# Nanobody designs against ComFB

The target was the late competence development protein ComFB from Pseudomonadota, possibly a single domain of it.

Target sequence: MSVLEQIHNHHEGEVVEAIARHLKDHPGFAGDADVLGDIACLALNRLPPRYIRHSVDYAFYRSEQERLETARAIEEAVQYAFAFVTRREPR

Starting nanobody, numbered sequentially along the chain: QVQLVESGGGLVQAEGSLRLSCLVSGDFPYIFEMGWYRQAPGKQREFVARIILGVLIDYADSVRGRFTISKDNSKKTLYLQMGSLQPEDTAVYYCRLRSRGDYWGQGTQVTVSS

Predicted complex (target, then binder):
């Protein structure tokens, strides 16, 4: 659907970047693309929803303090998601 | 609009080498996966190699040790260096980019003669 394709969670890009940084900091992660997708979902679900159509509008209204707080929240959400997935590996 | 254009295919003798290129253009919010897939006549498309999140590199068992995937972010280009080519590597090779959407190139033919 073209309308739904224009709507996205603004945190998606920053979450993907945070996951990539975590992988670089922790070489030897054994998960595959599906596990990384689960991690992204877990991280996004821990963040306040920010659905937008135009990224420029969101960036225009964010203060410096809001930007720093959001970056911290994204890092914490990604760290939680990695910990959650690795804790649940064994039965 | 995202477009992927493969190049570098052709005819090569067994044990030869080729380098495939995939030029990425257009706007996309992030890259989850960039990779190469191939389809031989009468067969299903199969995975060859991929880079996940710019960090994790994964190869199909049939090409491990012979093929190397890489990218050059400044040129927006994904590469597949293929060595020790065998006739069973003959296929159309497709570039794939997974972002918010899933994008495929039109393919480039690789033919390995005995």
């Amino acid at each position: 659907m073209s309308v739904l394709e224009q709507i996205h969670n603004h945190h998606e890009g920053e979450v993907v970047e945070a996951i990539a940084r975590h992988l670089k900091d922790h070489p030897g992660f054994a998960g595959d693309a599906d596990v990384l997708g689960d991690i992204a979902c877990l991280a996004l679900n821990r963040l306040p929803p920010r659905y937008i159509r135009h990224s420029v509008d969101y960036a225009f209204y964010r203060s410096e303090q809001e930007r720093l707080e959001t970056a911290r929240a994204i890092e914490e959400a990604v760290q939680y998601a990695f910990a959650f997935v690795t804790r649940r590996e064994p039965r | 609009q995202v477009q992927l254009v493969e190049s570098g295919g052709g005819l090569v003798q067994a044990e030869g080498s080729l380098r495939l290129s995939c030029l990425v253009s257009g706007d996309f919010p992030y890259i989850f996966e960039m990779g190469w897939y191939r389809q031989a006549p009468g067969k299903q498309r199969e995975f060859v190699a991929r880079i996940i999140l710019g960090v994790l590199i994964d190869y199909a068992d049939s090409v491990r040790g012979r093929f190397t995937i890489s990218k050059d972010n400044s040129k927006k280009t994904l590469y597949l260096q293929m060595g020790s080519l065998q006739p069973e590597d003959t296929a159309v090779y497709y570039c794939r980019l997974r972002s918010r959407g899933d994008y495929w190139g039109q393919g480039t033919q690789v033919t390995v003669s005995s």

All structures and changes in binding described here were computed, and none was measured.

## 1. Ile52Leu

Ile52, in CDR2 of the nanobody, packed against Ala33 of the target. Replacing it with leucine was predicted to strengthen binding, and this design became the baseline. Leu52 kept that contact and added one with target Leu36. Leucine branches farther from the backbone than isoleucine, which probably helped it reach along this nonpolar stretch of helix.

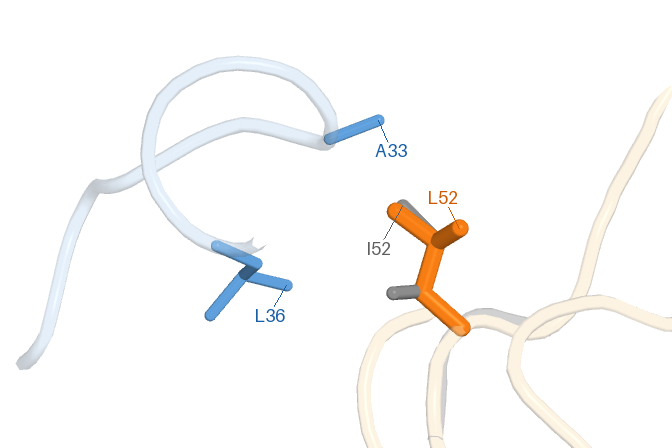
Ile52Leu beside target Ala33 and Leu36, with the old side chain in gray, the new one in orange and target residues in blue. In every panel, a dashed line is a polar contact in that particular model; the description keeps to bonds found in a majority of the models.

## 2. Tyr30Leu

In CDR1, Tyr30 donated a hydrogen bond to target Glu12 and lay against the helix at Glu12, Gly13 and Val16. The edit to leucine was predicted to weaken binding severely and was discarded. No reliable pose emerged. Leucine lacks both the hydroxyl and the flat ring, which may suit the surface left open by glycine.

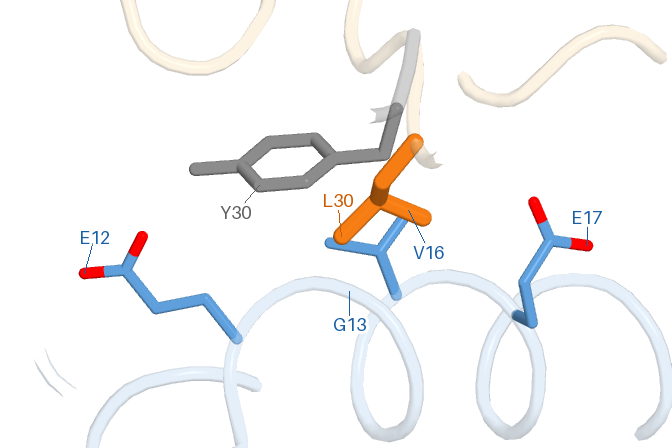
Tyr30Leu, laid onto the earlier design's pose, near target Glu12, Gly13, Val16 and Glu17.

## 3. Leu52Phe

Leu52, which contacted target Ala33 and Leu36, was changed to phenylalanine. The change was predicted to be strongly deleterious, so leucine stayed. The complex could not be modelled with confidence, but a rigid ring may be too bulky this close to the helix.

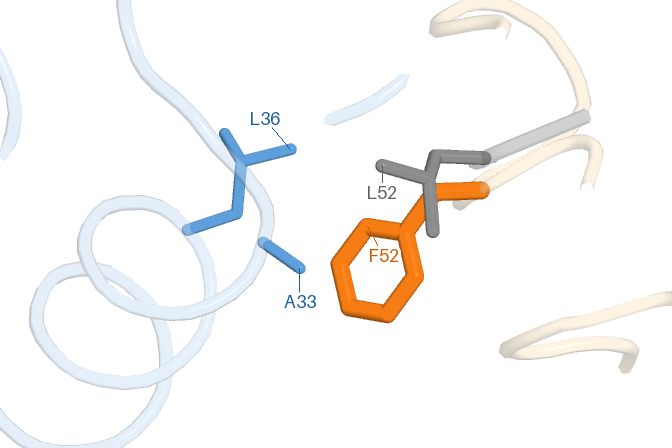
Leu52Phe with target Ala33 and Leu36.

## 4. Val55Lys

Val55 in CDR2 rested on Leu23 and Lys24 of the target. Lysine here was predicted to impair binding greatly and was not retained. Its placement was uncertain. The edit presumably gave up a compact hydrophobic contact while bringing a positive charge near that of target Lys24.

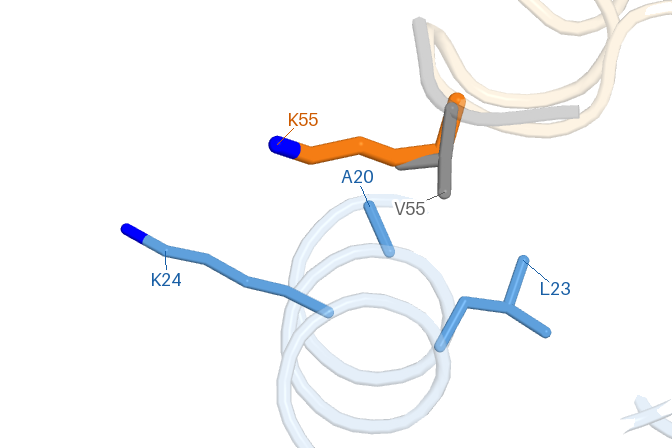
Val55Lys with target Ala20, Leu23 and Lys24.

## 5. Arg50Lys

Arg50 in CDR2 only grazed target Ala33. Exchanging it for lysine was predicted to be neutral, and the baseline was kept. Lys50 made no persistent contact with the target, while nanobody Phe32 gained one with target Ala33. One long, positive side chain apparently served about as well as the other.

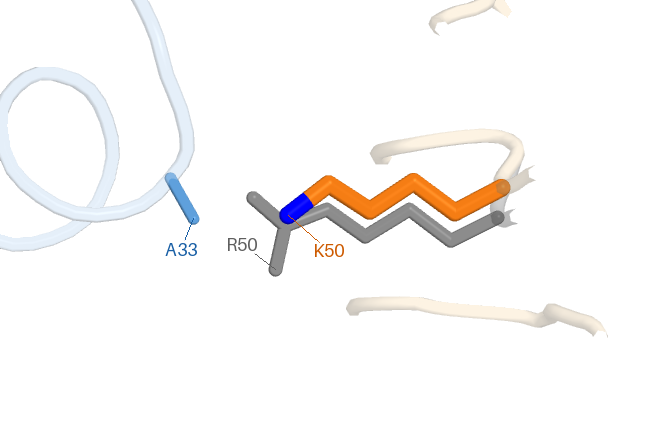
Arg50Lys beside target Ala33.

## 6. Tyr30Arg

Arginine replaced Tyr30, removing the ring that covered target Gly13 and Val16 and the hydroxyl that bonded to Glu12. This was predicted to weaken binding sharply, and the edit was dropped. The design had no dependable pose. Although arginine can pair with glutamate, its flexible, charged side chain probably could not reproduce the packing of the ring.

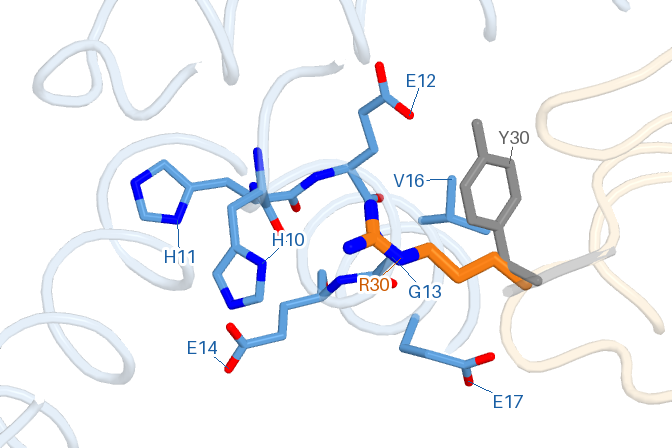
Tyr30Arg, laid onto the earlier design's pose, near target residues including Glu12, Gly13, Val16 and Glu17.

## 7. Leu56Ile

Leu56 in CDR2 packed against target Leu23. An edit to isoleucine was predicted to leave binding essentially unchanged and was not carried forward. Ile56 made the same contact, suggesting that this site accepted either branching pattern in an aliphatic side chain of this size.

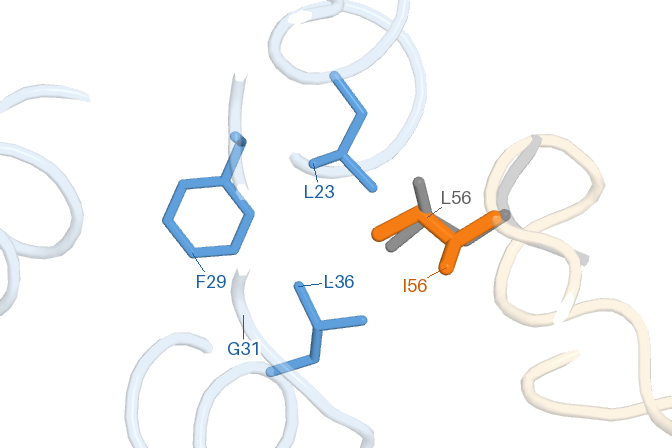
Leu56Ile with target Leu23, Phe29, Gly31 and Leu36.

## 8. Leu56Phe

The same leucine, still in contact with target Leu23, was next changed to phenylalanine. The ring was predicted to impair binding severely, and Leu56 remained. No trustworthy pose was obtained. Since isoleucine had been tolerated, the likelier problem was added bulk or a flat shape.

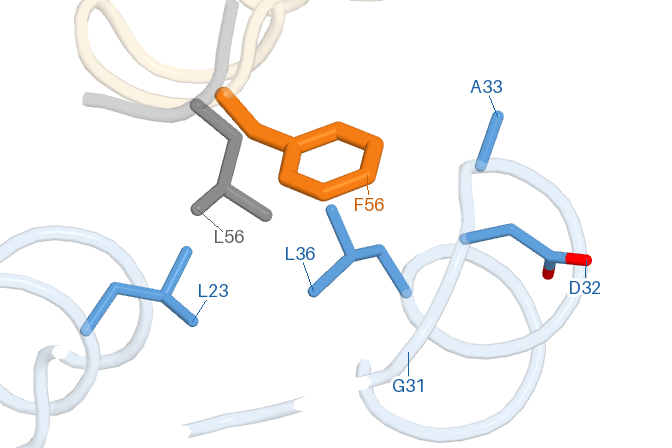
Leu56Phe with target Leu23, Gly31, Asp32, Ala33 and Leu36.

## 9. Arg50Phe

Phenylalanine was substituted for Arg50, whose contact with target Ala33 was marginal. This design was predicted to bind far more weakly than the baseline and was set aside. Its binding geometry was unresolved. Unlike arginine or lysine, a ring cannot easily bend away, and it may have crowded the interface.

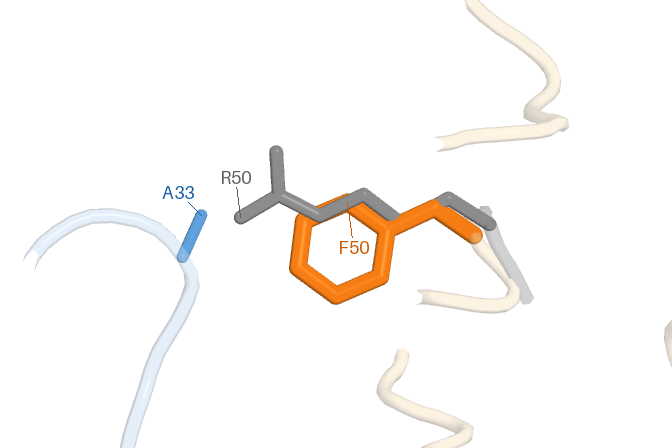
Arg50Phe beside target Ala33.

## 10. Phe32Tyr

Phe32 in CDR1 packed against target Leu36. Adding a hydroxyl to make it tyrosine was predicted to be highly deleterious, so phenylalanine was kept. The design could not be placed confidently on the target. The hydroxyl may have lacked room, or a hydrogen-bonding partner, against this nonpolar surface.

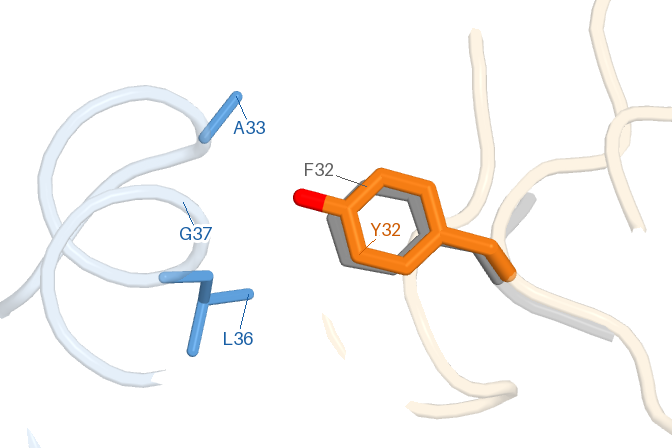
Phe32Tyr with target Ala33, Leu36 and Gly37.

## 11. Arg100Tyr

Arg100 in CDR3 formed a salt bridge with target Glu12 and packed against target His8. Tyrosine in its place was predicted to weaken binding greatly and was rejected. No credible pose was found. An uncharged side chain cannot form the salt bridge, which probably contributed to the loss.

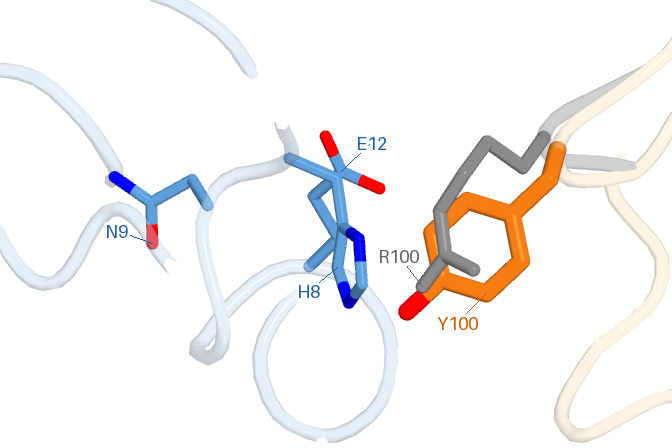
Arg100Tyr, laid onto the earlier design's pose, near target His8, Asn9 and Glu12.

## 12. Leu53Ala

Leu53 in CDR2 touched a hydrophobic cluster formed by target Ile19, Leu23 and Leu36. Shortening it to alanine was predicted to improve binding, and the design, now Ile52Leu/Leu53Ala, became the baseline. Ala53 gave up those contacts and packed against target Ala20 instead. Leucine may have been too large for the site, so that a methyl group let the loop settle more comfortably.

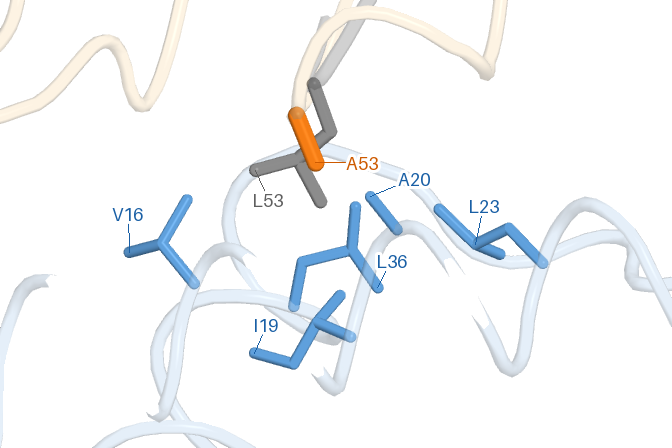
Leu53Ala with target Val16, Ile19, Ala20, Leu23 and Leu36.

## 13. Leu52Ile

In the new baseline, Leu52 contacted target Asp32 as well as Ala33 and Leu36. Restoring the original isoleucine was predicted to impair binding substantially, and leucine was retained. Ile52 still touched Ala33 and Leu36 but lost Asp32, while nanobody Leu56 gained a contact with target Leu36. The direction agreed with the first design, again suggesting that leucine's shape fitted better, but these modest contact changes did not explain the size of the effect.

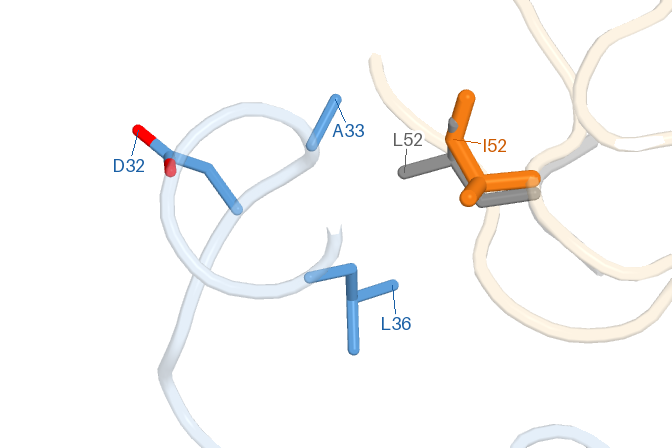
Leu52Ile with target Asp32, Ala33 and Leu36.

## 14. Tyr30Ser

Tyr30, still bonded to target Glu12 and packed against Gly13 and Val16, was replaced with serine. The edit was predicted to be strongly deleterious and was not kept. The resulting pose was unreliable. Serine has a hydroxyl, but is probably too short to reach the glutamate or cover the helix.

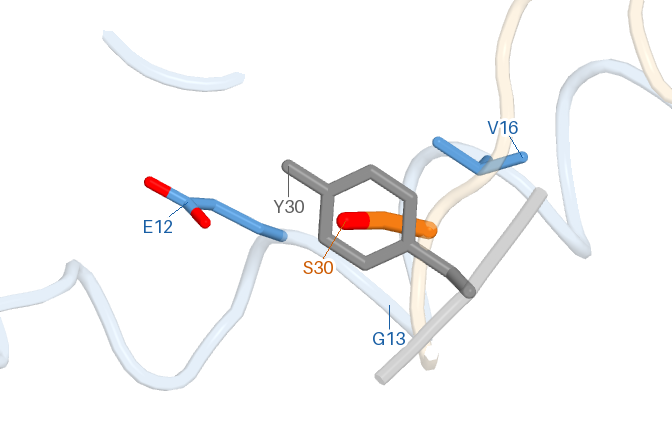
Tyr30Ser with target Glu12, Gly13 and Val16.

## 15. Arg100Lys

In this baseline, Arg100 both packed against and hydrogen-bonded to target His8, alongside its salt bridge to Glu12. Lysine was predicted to weaken binding, so arginine stayed. Lys100 kept the packing against His8 but lost both polar interactions. Positive charge alone seemed insufficient, perhaps because arginine's longer reach and broad guanidinium group were needed to engage the glutamate.

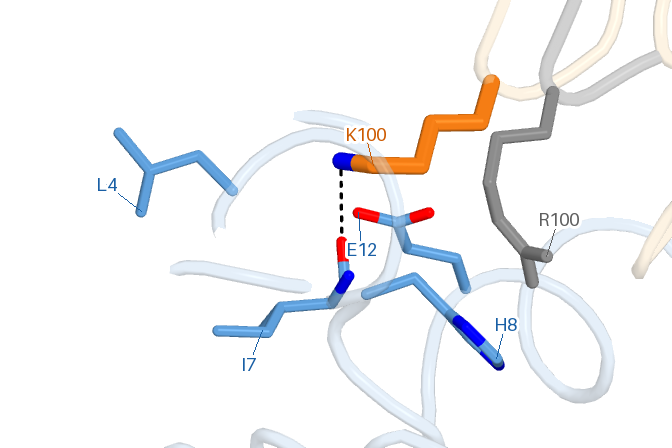
Arg100Lys with target Leu4, Ile7, His8 and Glu12.

## 16. Phe32Leu

Phe32, which lay against target Leu36, was changed to leucine. The edit was predicted to have little net effect on binding, and the baseline stood. Leu32 contacted target Val16 instead. Elsewhere, nanobody Glu33, Arg50 and Leu56 gained contacts with target Ala33, Asp32 and Pro27, respectively. Nanobody Tyr30 lost its contact with target Gly13, and Arg100 lost its hydrogen bond to target His8. These gains and losses may have roughly cancelled.

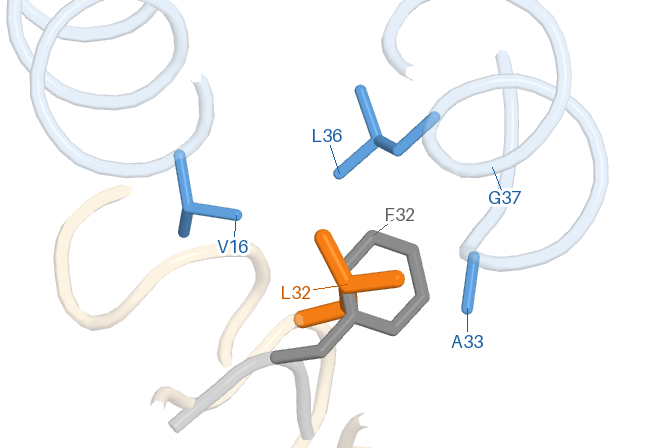
Phe32Leu with target Val16, Ala33, Leu36 and Gly37.

## 17. Arg50Ser

Arg50, in only slight contact with target Ala33, was shortened to serine. This was predicted to be beneficial, and the edit joined the baseline. Ser50 made no lasting contact itself, but nanobody Phe32 now reached target Gly37, and Leu56 reached Phe29 and Gly31 in a target loop. Removing bulk probably let these residues pack more closely, consistent with the neutral lysine and unfavorable phenylalanine at this position.

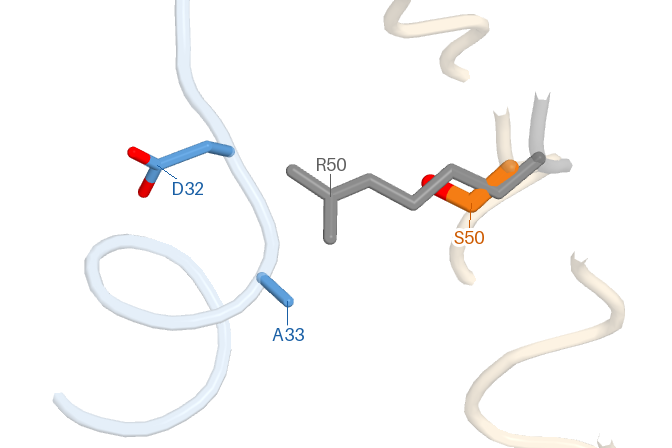
Arg50Ser near target Asp32 and Ala33.

## 18. Tyr30Phe

Changing Tyr30 to phenylalanine removed only the hydroxyl that bonded to target Glu12. The change was predicted to impair binding and was not adopted. Phe30 still packed against target Glu12, Gly13 and Val16, but without the hydrogen bond. The penalty was smaller than those of leucine, arginine or serine in earlier baselines, suggesting that ring and hydroxyl both contributed.

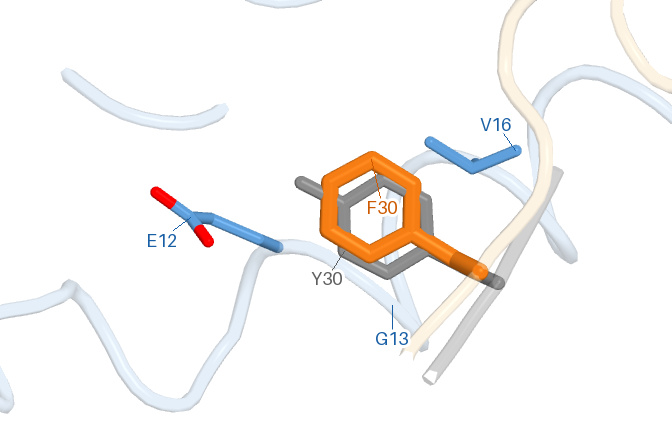
Tyr30Phe with target Glu12, Gly13 and Val16.

## 19. Tyr30Ser

Serine was tried again, now alongside Ser50, in place of the tyrosine that engaged target Glu12, Gly13 and Val16. As before, it was predicted to weaken binding severely, and Tyr30 was kept. The pose was again uncertain. The added packing elsewhere apparently could not compensate for losing the tyrosine.

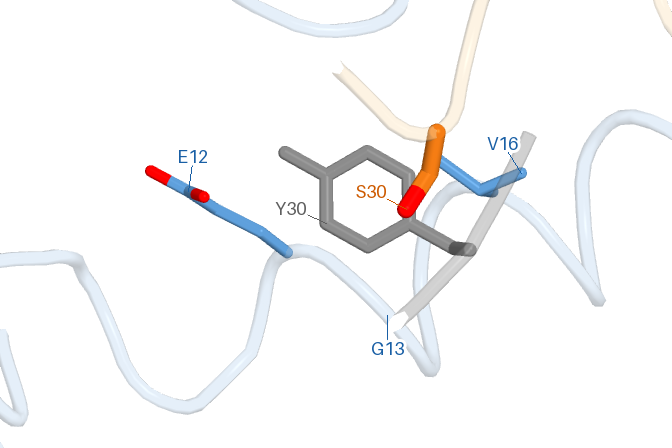
Tyr30Ser in the Ser50 background, with target Glu12, Gly13 and Val16.

## Best design and what the predictions favor

The best design was Arg50Ser/Ile52Leu/Leu53Ala, from design 17. It was predicted to bind much more strongly than the starting nanobody, although confidence in its modelled interface was only moderate.

Final sequence: QVQLVESGGGLVQAEGSLRLSCLVSGDFPYIFEMGWYRQAPGKQREFVASILAGVLIDYADSVRGRFTISKDNSKKTLYLQMGSLQPEDTAVYYCRLRSRGDYWGQGTQVTVSS

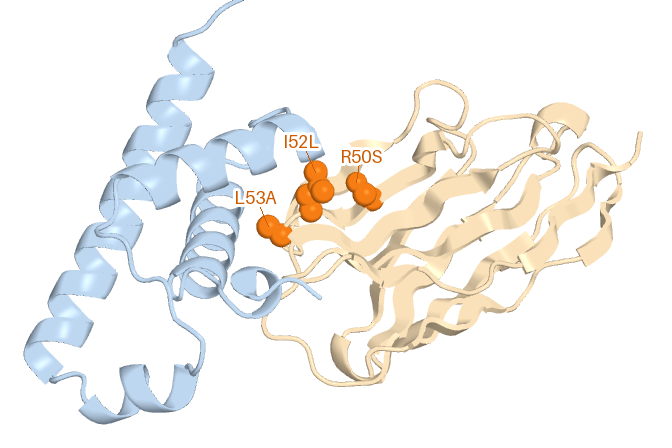
The whole final complex, with the target in pale blue, the nanobody in pale orange and the side chains that differ from the start as orange spheres.

The predictions favored two polar anchors at target Glu12. Nanobody Tyr30 supplied a hydrogen bond and a ring against target Gly13 and Val16, while Arg100 supplied a salt bridge and packing against target His8. Every replacement tried at either position was predicted to weaken binding, including the conservative ones.

The rest of the interface favored nonpolar side chains of closely matched size. Leucine was preferred at nanobody position 52, against target Asp32, Ala33 and Leu36. Val55 lay on target Ala20, Leu23 and Lys24, and Leu56 on target Leu23, Phe29, Gly31 and Leu36. Phe32 covered target Leu36 and Gly37. In earlier baselines, isoleucine was tolerated at 56 and leucine at 32. Small residues were favored at two positions: alanine at 53, facing target Ala20, and serine at 50, where it seemed to make room for other contacts.

Nanobody Asp58 remained near the like charge of target Asp32, a possible liability that was not tested. The predictions argued against phenylalanine at 50, 52 or 56, tyrosine at 32, and lysine at 55 beside target Lys24.